Designing a minibinder against a Lachnospiraceae MBL fold metallo-hydrolase

The target was an MBL fold metallo-hydrolase from Lachnospiraceae, possibly one domain of a larger protein.

Target sequence: MKVEQFLVGSIGTNAYLMIQEETKECLAADLGGCPDSLIDHIKEKGYLPKAILLTHGHFDHIMGVEKFRNAFGGSELPVYAYEKEETMLKDPLLNMSSYYGEGCTLKQVTYVTDRQELHLAGFTIQVIYTPGHTVGGCCYYFPEEQVLLSGDTLFCESVGRSDFPTGNAGQLVRSIKDRLLDLPEETKVYPGHMDETTIGHEKEYNPFL

The site consisted mostly of loops, and the binder was a helical protein of 78 residues.

Starting binder: GLLSRERREEAEELVRGLRAVPPSPEAVEIFRRFQRRLAALGDDPESRRVAKEARRVFWLHMYGPPEAFEAAIARLLR

Here is the predicted structure of the unmutated complex.
């Protein structure tokens, strides 16, 4: 697996590409924006987008989904999100897109459940339900590659905030402790914002855990 | 702190501005103004460090808990 990071959107979100180097198949995660340079990069490299993974439904993680989908297969390109995020994805006030510009909603989302196993772009992916930043927040764990997409659940030496609509403070820290900290310590964590980290680093140095 | 006077003044103005507002489009505009003003001071190692630390302050204001925001401010102004 090759992981490529792109800082996208007006306020800066880490969008990721996970590339299967042998096939050039790839997954995109948390497309808070879709600059033309991202589209051009994928075409120049010959990458083959197979799906979009959403860790949660806030506007700064979804605003680029429609443009990306239109560039790479239209409605045939699946978008995955956790089942409890559906209401937020369909409500521009709950996802906060209306506060930062024109409202954004997503249609034709494939909803996933806790511990569901996905097989995409030659990767095995475990969905880990981690509520607290939003009601339907999840992480995507790649056990063979030891990669975790944590969205806004776990940051480098921090956690996500939990005081926005559908958030829950007590739940967020429990989600991390009960569902993420038992992953292998060398697991690379790619968050929606800030620097990459590891499970081992966060176990030792995260002041919230 | 070994920040230059000008860079420290811009960082302090950013912090003052972010503390005055919730996570909002106004907070985004405060940060964008800071970025433009910092860029006008130059592209040297000190400016790049301030830009990195200020971005973490902004993101924790927007996306993190209050304790993380305050800890990031202390690092920025160190």
């Amino acid at each position: 697996m090759k992981v490529e990071q792109f800082l996208v959107g007006s306020i800066g979100t880490n969008a990721y590409l996970m590339i299967q180097e042998e096939t050039k198949e790839c997954l995109a995660a948390d497309l808070g924006g879709c600059p033309d340079s991202l589209i051009d990069h994928i075409k120049e490299k010959g990458y083959l987008p197979k799906a979009i993974l959403l860790t949660h439904g806030h506007f700064d993680h979804i605003m680029g989904v429609e443009k990306f989908r239109n560039a790479f297969g239209g409605s045939e390109l699946p978008v995955y999100a956790y089942e409890k995020e559906e209401t937020m994805l369909k409500d521009p006030l709950l996802n906060m897109s209306s506060y930062y510009g024109e409202g954004c909603t997503l249609k034709q989302v494939t909803y996933v459940t806790d511990r569901q196993e996905l097989h995409l772009a030659g990767f095995t992916i475990q969905v880990i339900y981690t509520p607290g930043h939003t009601v339907g927040g999840c992480c995507y764990y790649f056990p063979e590659e030891q990669v975790l997409l944590s969205g806004d659940t776990l940051f480098c030496e921090s956690v996500g905030r939990s005081d926005f609509p559908t958030g829950n403070a007590g739940q967020l820290v429990r989600s991390i402790k009960d569902r993420l900290l038992d992953l292998p310590e060398e697991t690379k964590v790619y968050p929606g914002h800030m620097d990459e980290t590891t499970i081992g680093h966060e176990k030792e140095y995260n002041p919230f855990l | 702190g070994l920040l230059s006077r000008e860079r420290r003044e811009e960082a302090e103005e950013l912090v003052r501005g972010l503390r005055a507002v919730p996570p909002s489009p106004e907070a985004v505009e405060i940060f964008r103004r800071f970025q433009r003003r910092l860029a006008a001071l130059g592209d040297d190692p000190e400016s790049r460090r301030v830009a990195k630390e200020a971005r973490r302050v902004f993101w924790l204001h927007m996306y993190g808990p209050p304790e993380a925001f305050e800890a990031a401010i202390a690092r920025l102004l160190r």

The target offered nonpolar side chains at Ile11, Phe155, Met194 and Phe208, backbone hydrogen-bonding groups at Cys156 and Arg161, and a helix bearing Tyr100. Every structure and binding outcome here was computed, and none was measured.

1. The first step was Arg56→Phe in binder helix 3, where arginine hydrogen-bonded to the backbone of target Cys156. The complex was predicted to form far less readily, leaving the starting design as the incumbent, the best so far. No reliable pose emerged. A phenyl ring cannot donate that hydrogen bond, a likely cause.

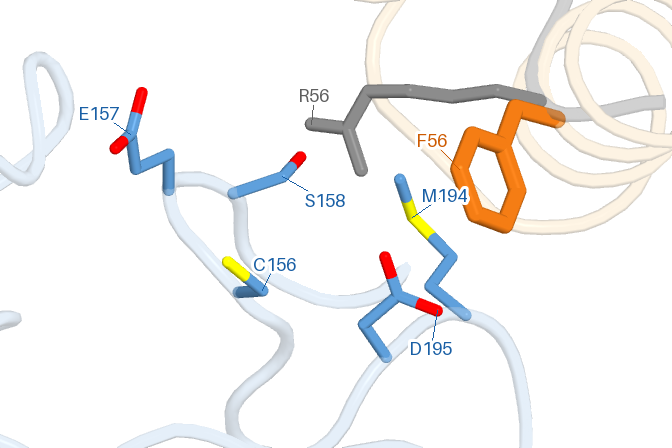
Arg56→Phe near target Cys156 and Met194, with the old side chain gray, the new one orange and target residues blue. Dashes in these pictures mark polar contacts in a single prediction; the text follows the consensus of the predictions, so the two can differ.

2. Gly64→Pro altered a binder loop residue that grazed target Val159, Gly160 and Arg161. With proline in place, modelled binding was far worse, and the edit was dropped. The binder could not be placed with confidence, perhaps because this turn needed glycine's small size or backbone freedom.

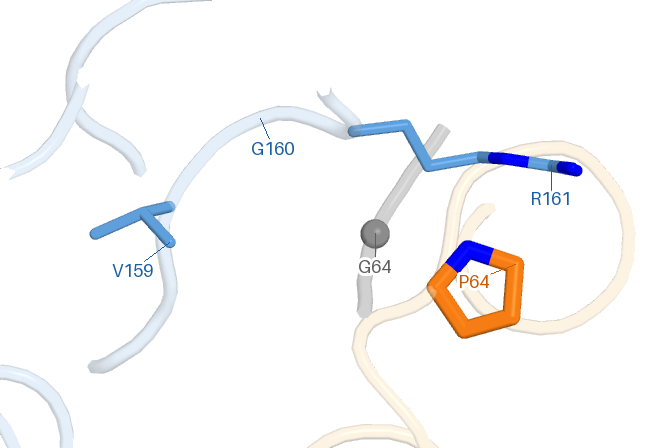
Gly64→Pro beside target Val159, Gly160 and Arg161.

3. Glu67→Arg reversed a charge in binder helix 4, at a residue resting on target Phe208. The variant was expected to bind about equally well, so the incumbent stayed. Arginine also lay against Phe208, suggesting that the contact depended little on charge.

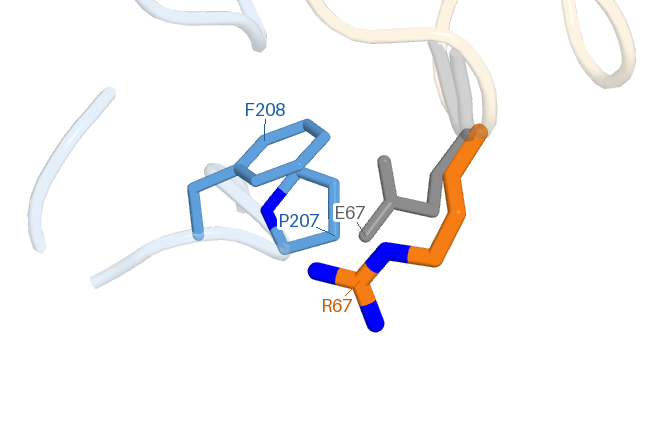
Glu67→Arg near target Pro207 and Phe208.

4. Arg56→His replaced the binder's hydrogen-bond donor to target Cys156. Predicted affinity was lower than the incumbent's, and arginine was retained. Histidine settled against target Met194 without the backbone bond, probably lacking the reach to make it.

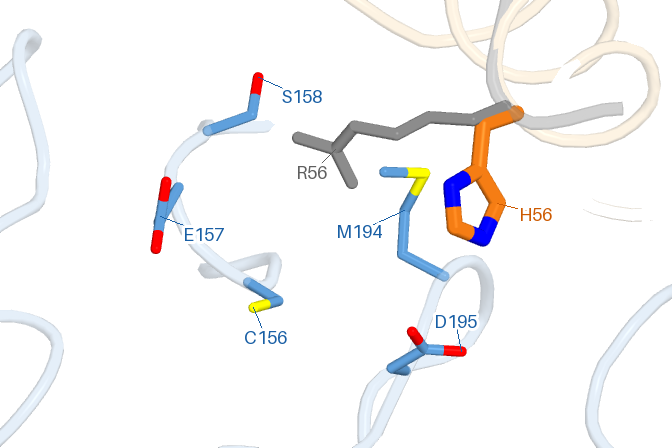
Arg56→His with target Cys156, Met194 and Asp195.

5. Pro65→Met changed a binder loop residue seated on target Val159 and Phe208. The variant bound far worse in the prediction and was set aside. Its pose was uncertain, but proline's ring may have held the loop in a shape that flexible methionine could not maintain.

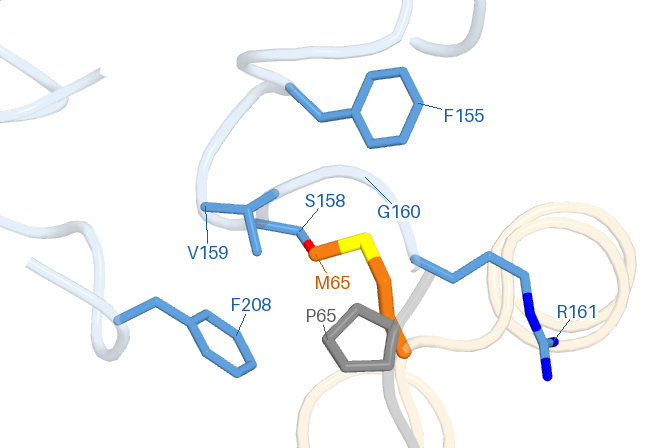
Pro65→Met laid onto the earlier design's pose, near target Val159 and Phe208.

6. Pro25→Trp enlarged a residue in binder helix 2 that touched target Tyr100. The complex was predicted to form less readily, so proline stayed. Tryptophan kept that contact and also reached target Ser10. The contacts did not explain the decline, though proline may have steadied the start of the helix.

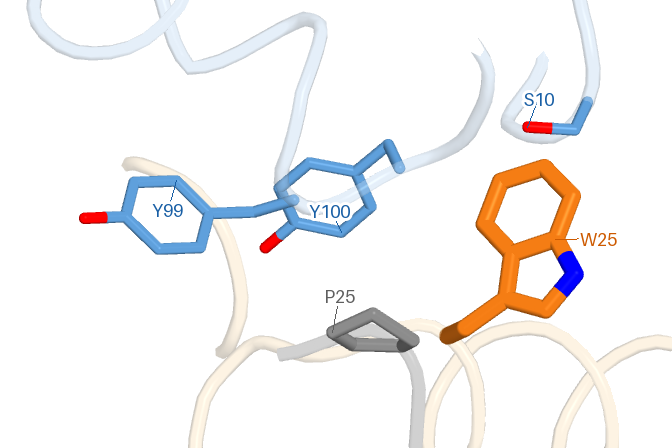
Pro25→Trp beside target Ser10, Tyr99 and Tyr100.

7. Phe58→Ile replaced a ring in binder helix 3 that only brushed target Ile11. With isoleucine in place, computed binding was worse, and the incumbent stood. Yet isoleucine packed against Ile11, and binder Arg55 gained a hydrogen bond to that residue's backbone. Added contacts could not account for a loss; one possibility was that a β-branched side chain suited the helix less well.

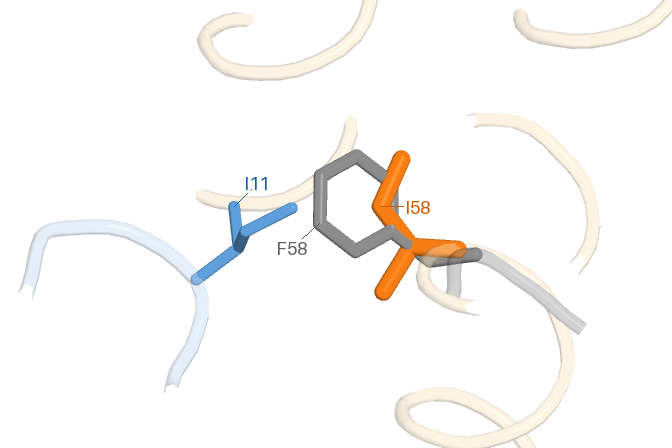
Phe58→Ile next to target Ile11.

8. Arg56→Ile put a branched hydrocarbon where the binder had bonded to the backbone of target Cys156. The variant was expected to bind far worse and was discarded. No dependable arrangement of the complex was found. Like phenylalanine, isoleucine lacks a side-chain donor, which again pointed to the lost bond.

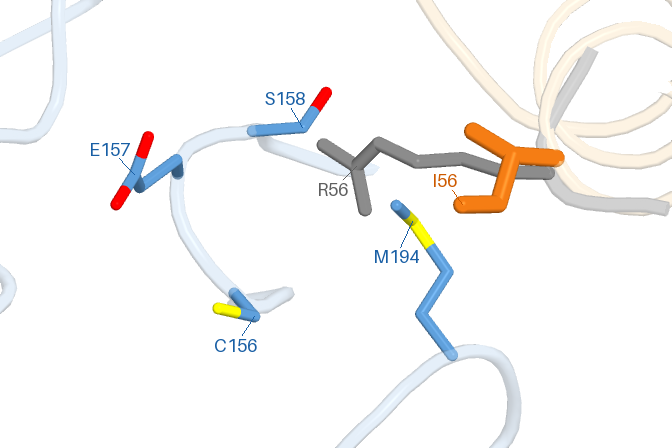
Arg56→Ile near target Cys156, Ser158 and Met194.

9. Trp59→Val shrank a residue in binder helix 3 that contacted target Leu7, Gly12, His193 and Met194. Predicted affinity was higher, and the variant became the incumbent. Valine touched only His193 and Met194. The bulky indole may have crowded the site, keeping the neighbouring residues from seating well.

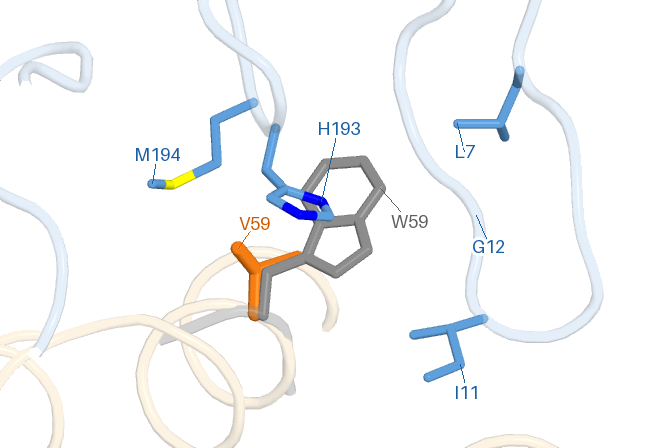
Trp59→Val among target Leu7, Gly12, His193 and Met194.

10. Val59→Ser trimmed the same binder position, where valine lay against target His193 and Met194. This variant was modelled to bind better and took over as the incumbent. Serine kept only the Met194 contact. Together, the two edits suggested that a small side chain mattered more here than broad nonpolar coverage.

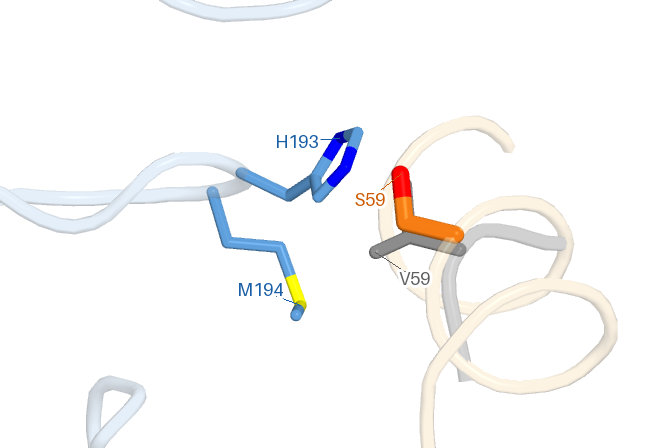
Val59→Ser beside target His193 and Met194.

11. Glu67→Asn made the binder residue on target Phe208 shorter and neutral. The complex was predicted to form about as readily, and glutamate remained. Asparagine preserved the contact, so negative, positive and neutral side chains all appeared acceptable here.

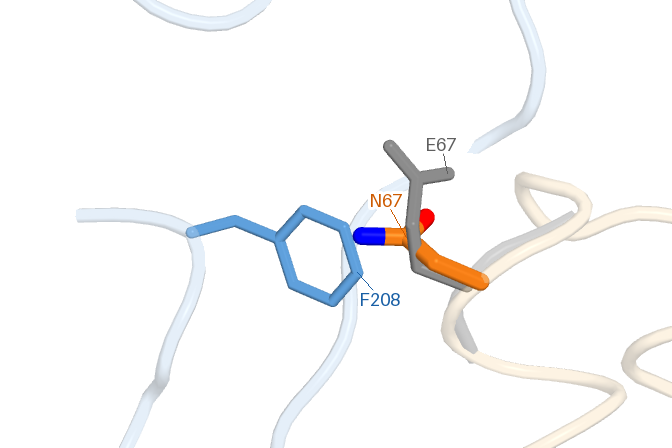
Glu67→Asn next to target Phe208.

12. Gly64→Arg added a long, charged side chain where the binder loop skimmed target Val159, Gly160 and Arg161. With arginine in place, computed binding was far worse, so glycine was kept. As with proline, no trustworthy pose resulted. Both outcomes fitted a turn with little room or a backbone shape suited to glycine.

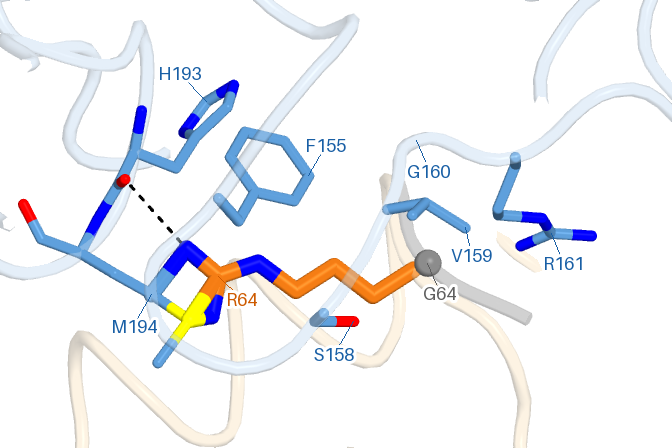
Gly64→Arg near target Phe155, Val159, Gly160 and Arg161.

13. Pro23→Glu changed a binder loop residue lying on target Phe164. The variant was expected to bind about equally well and was not carried forward. Glutamate kept that contact, packed against and hydrogen-bonded to target Tyr100, and made a backbone hydrogen bond to target Tyr99. Binder Met62 also gained a backbone hydrogen bond to target Arg161. The costs of shedding water and loosening the loop may have offset these gains.

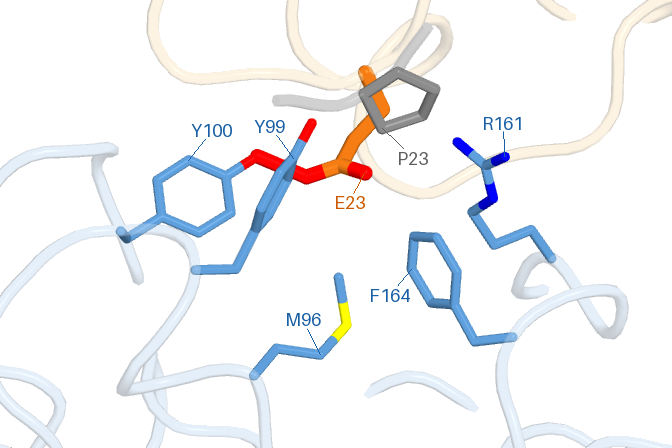
Pro23→Glu with target Tyr99, Tyr100 and Phe164.

14. Tyr63→Met came at the end of binder helix 3. Tyrosine had contacted target Ile11, Asp60, Phe155 and His193, hydrogen-bonded to Asp60, and paired backbone to backbone with target Arg161. Predicted affinity was higher, making this variant the incumbent. Methionine retained Phe155, His193 and the backbone bond, while neighbouring binder Met62 picked up Ile11. A flexible nonpolar chain probably fitted the space more comfortably, and the bond to Asp60 appeared dispensable.

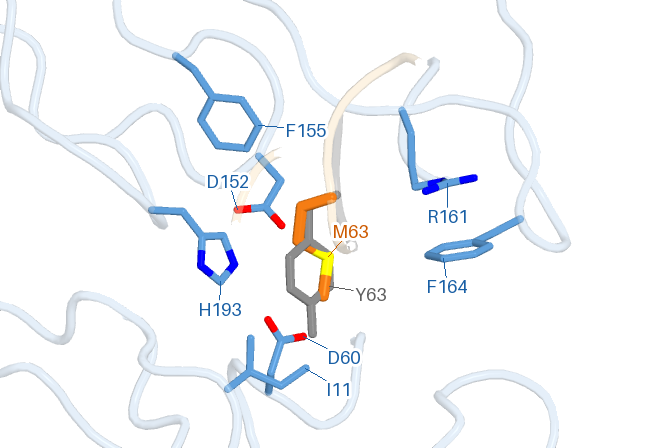
Tyr63→Met among target Ile11, Asp60, Phe155, Arg161 and His193.

15. Arg56→Met replaced a binder residue that by now leaned on target Met194 as well as bonding to target Cys156. The variant was modelled to bind far worse and was rejected. Methionine merely grazed target Asp195, and binder Arg75 lost its salt bridge to target Glu157. A long chain without arginine's polar tip seemed insufficient to hold this region in place.

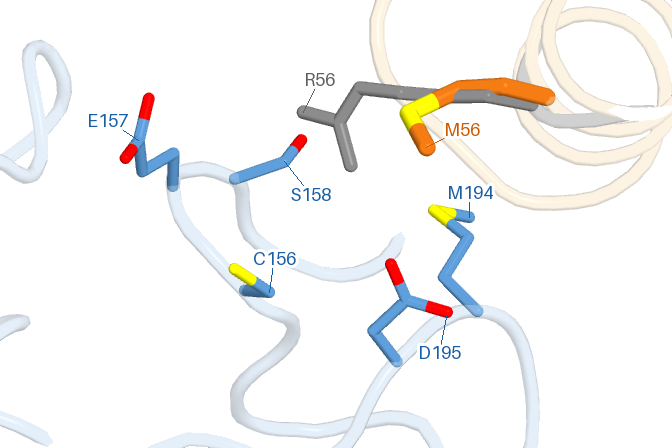
Arg56→Met near target Cys156, Glu157, Met194 and Asp195.

16. Phe58→Val shortened a binder side chain that now packed against target Ile11. The complex was predicted to form less readily, and the incumbent stood. Valine made no consistent target contact. Lost packing may have contributed, but isoleucine had fared worse despite touching Ile11, so β-branching or loss of the ring was a likelier shared cause.

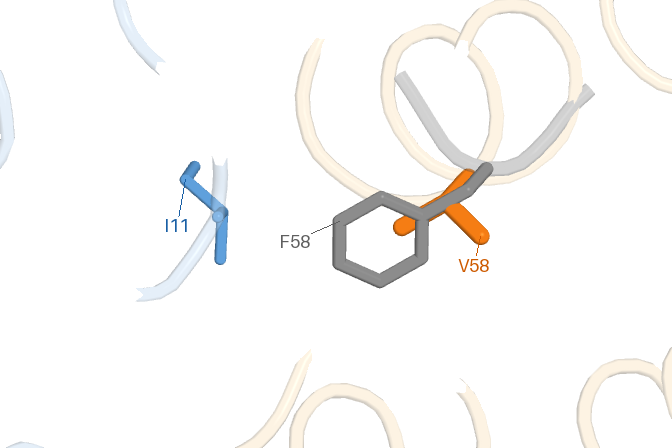
Phe58→Val beside target Ile11.

The best design overall came from step 14 and carried Trp59→Ser, reached through valine, together with Tyr63→Met. It was predicted to bind far better than the starting design, with a confidently modelled interface.

Final binder: GLLSRERREEAEELVRGLRAVPPSPEAVEIFRRFQRRLAALGDDPESRRVAKEARRVFSLHMMGPPEAFEAAIARLLR

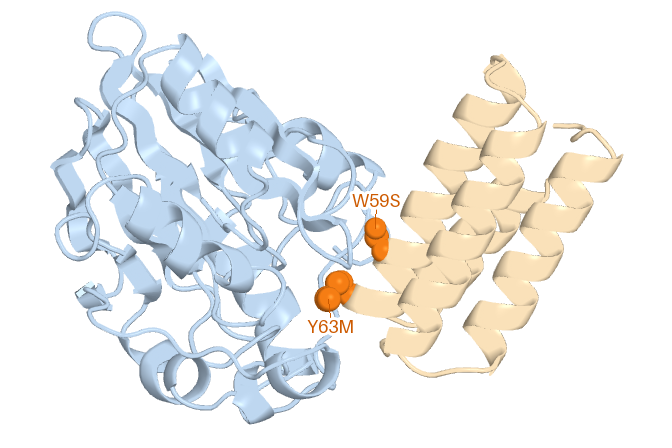
The whole final complex, with the target pale blue, the binder pale orange and the side chains that differ from the start as orange spheres.

The predictions favored an interface built on binder helix 3 and the loop after it. On the binder, they called for arginine at 56 to reach the backbone of target Cys156, phenylalanine at 58 beside target Ile11, and a small residue such as serine at 59 against target Met194. Methionine was preferred at 63, lying on target Phe155 and His193 with its backbone bonded to target Arg161. The binder loop did best with Gly64 and Pro65, as did the contact with target Tyr100 with Pro25. Binder positions 23 and 67 tolerated the polar replacements tried. Salt bridges from binder Lys52 to target Asp195 and binder Arg75 to target Glu157 were present but never tested directly.

The predictions argued against bulk at binder positions 25 and 59, β-branched residues at 58, and replacing Arg56, Gly64 or Pro65. Extra contacts alone were a poor guide to better predicted binding.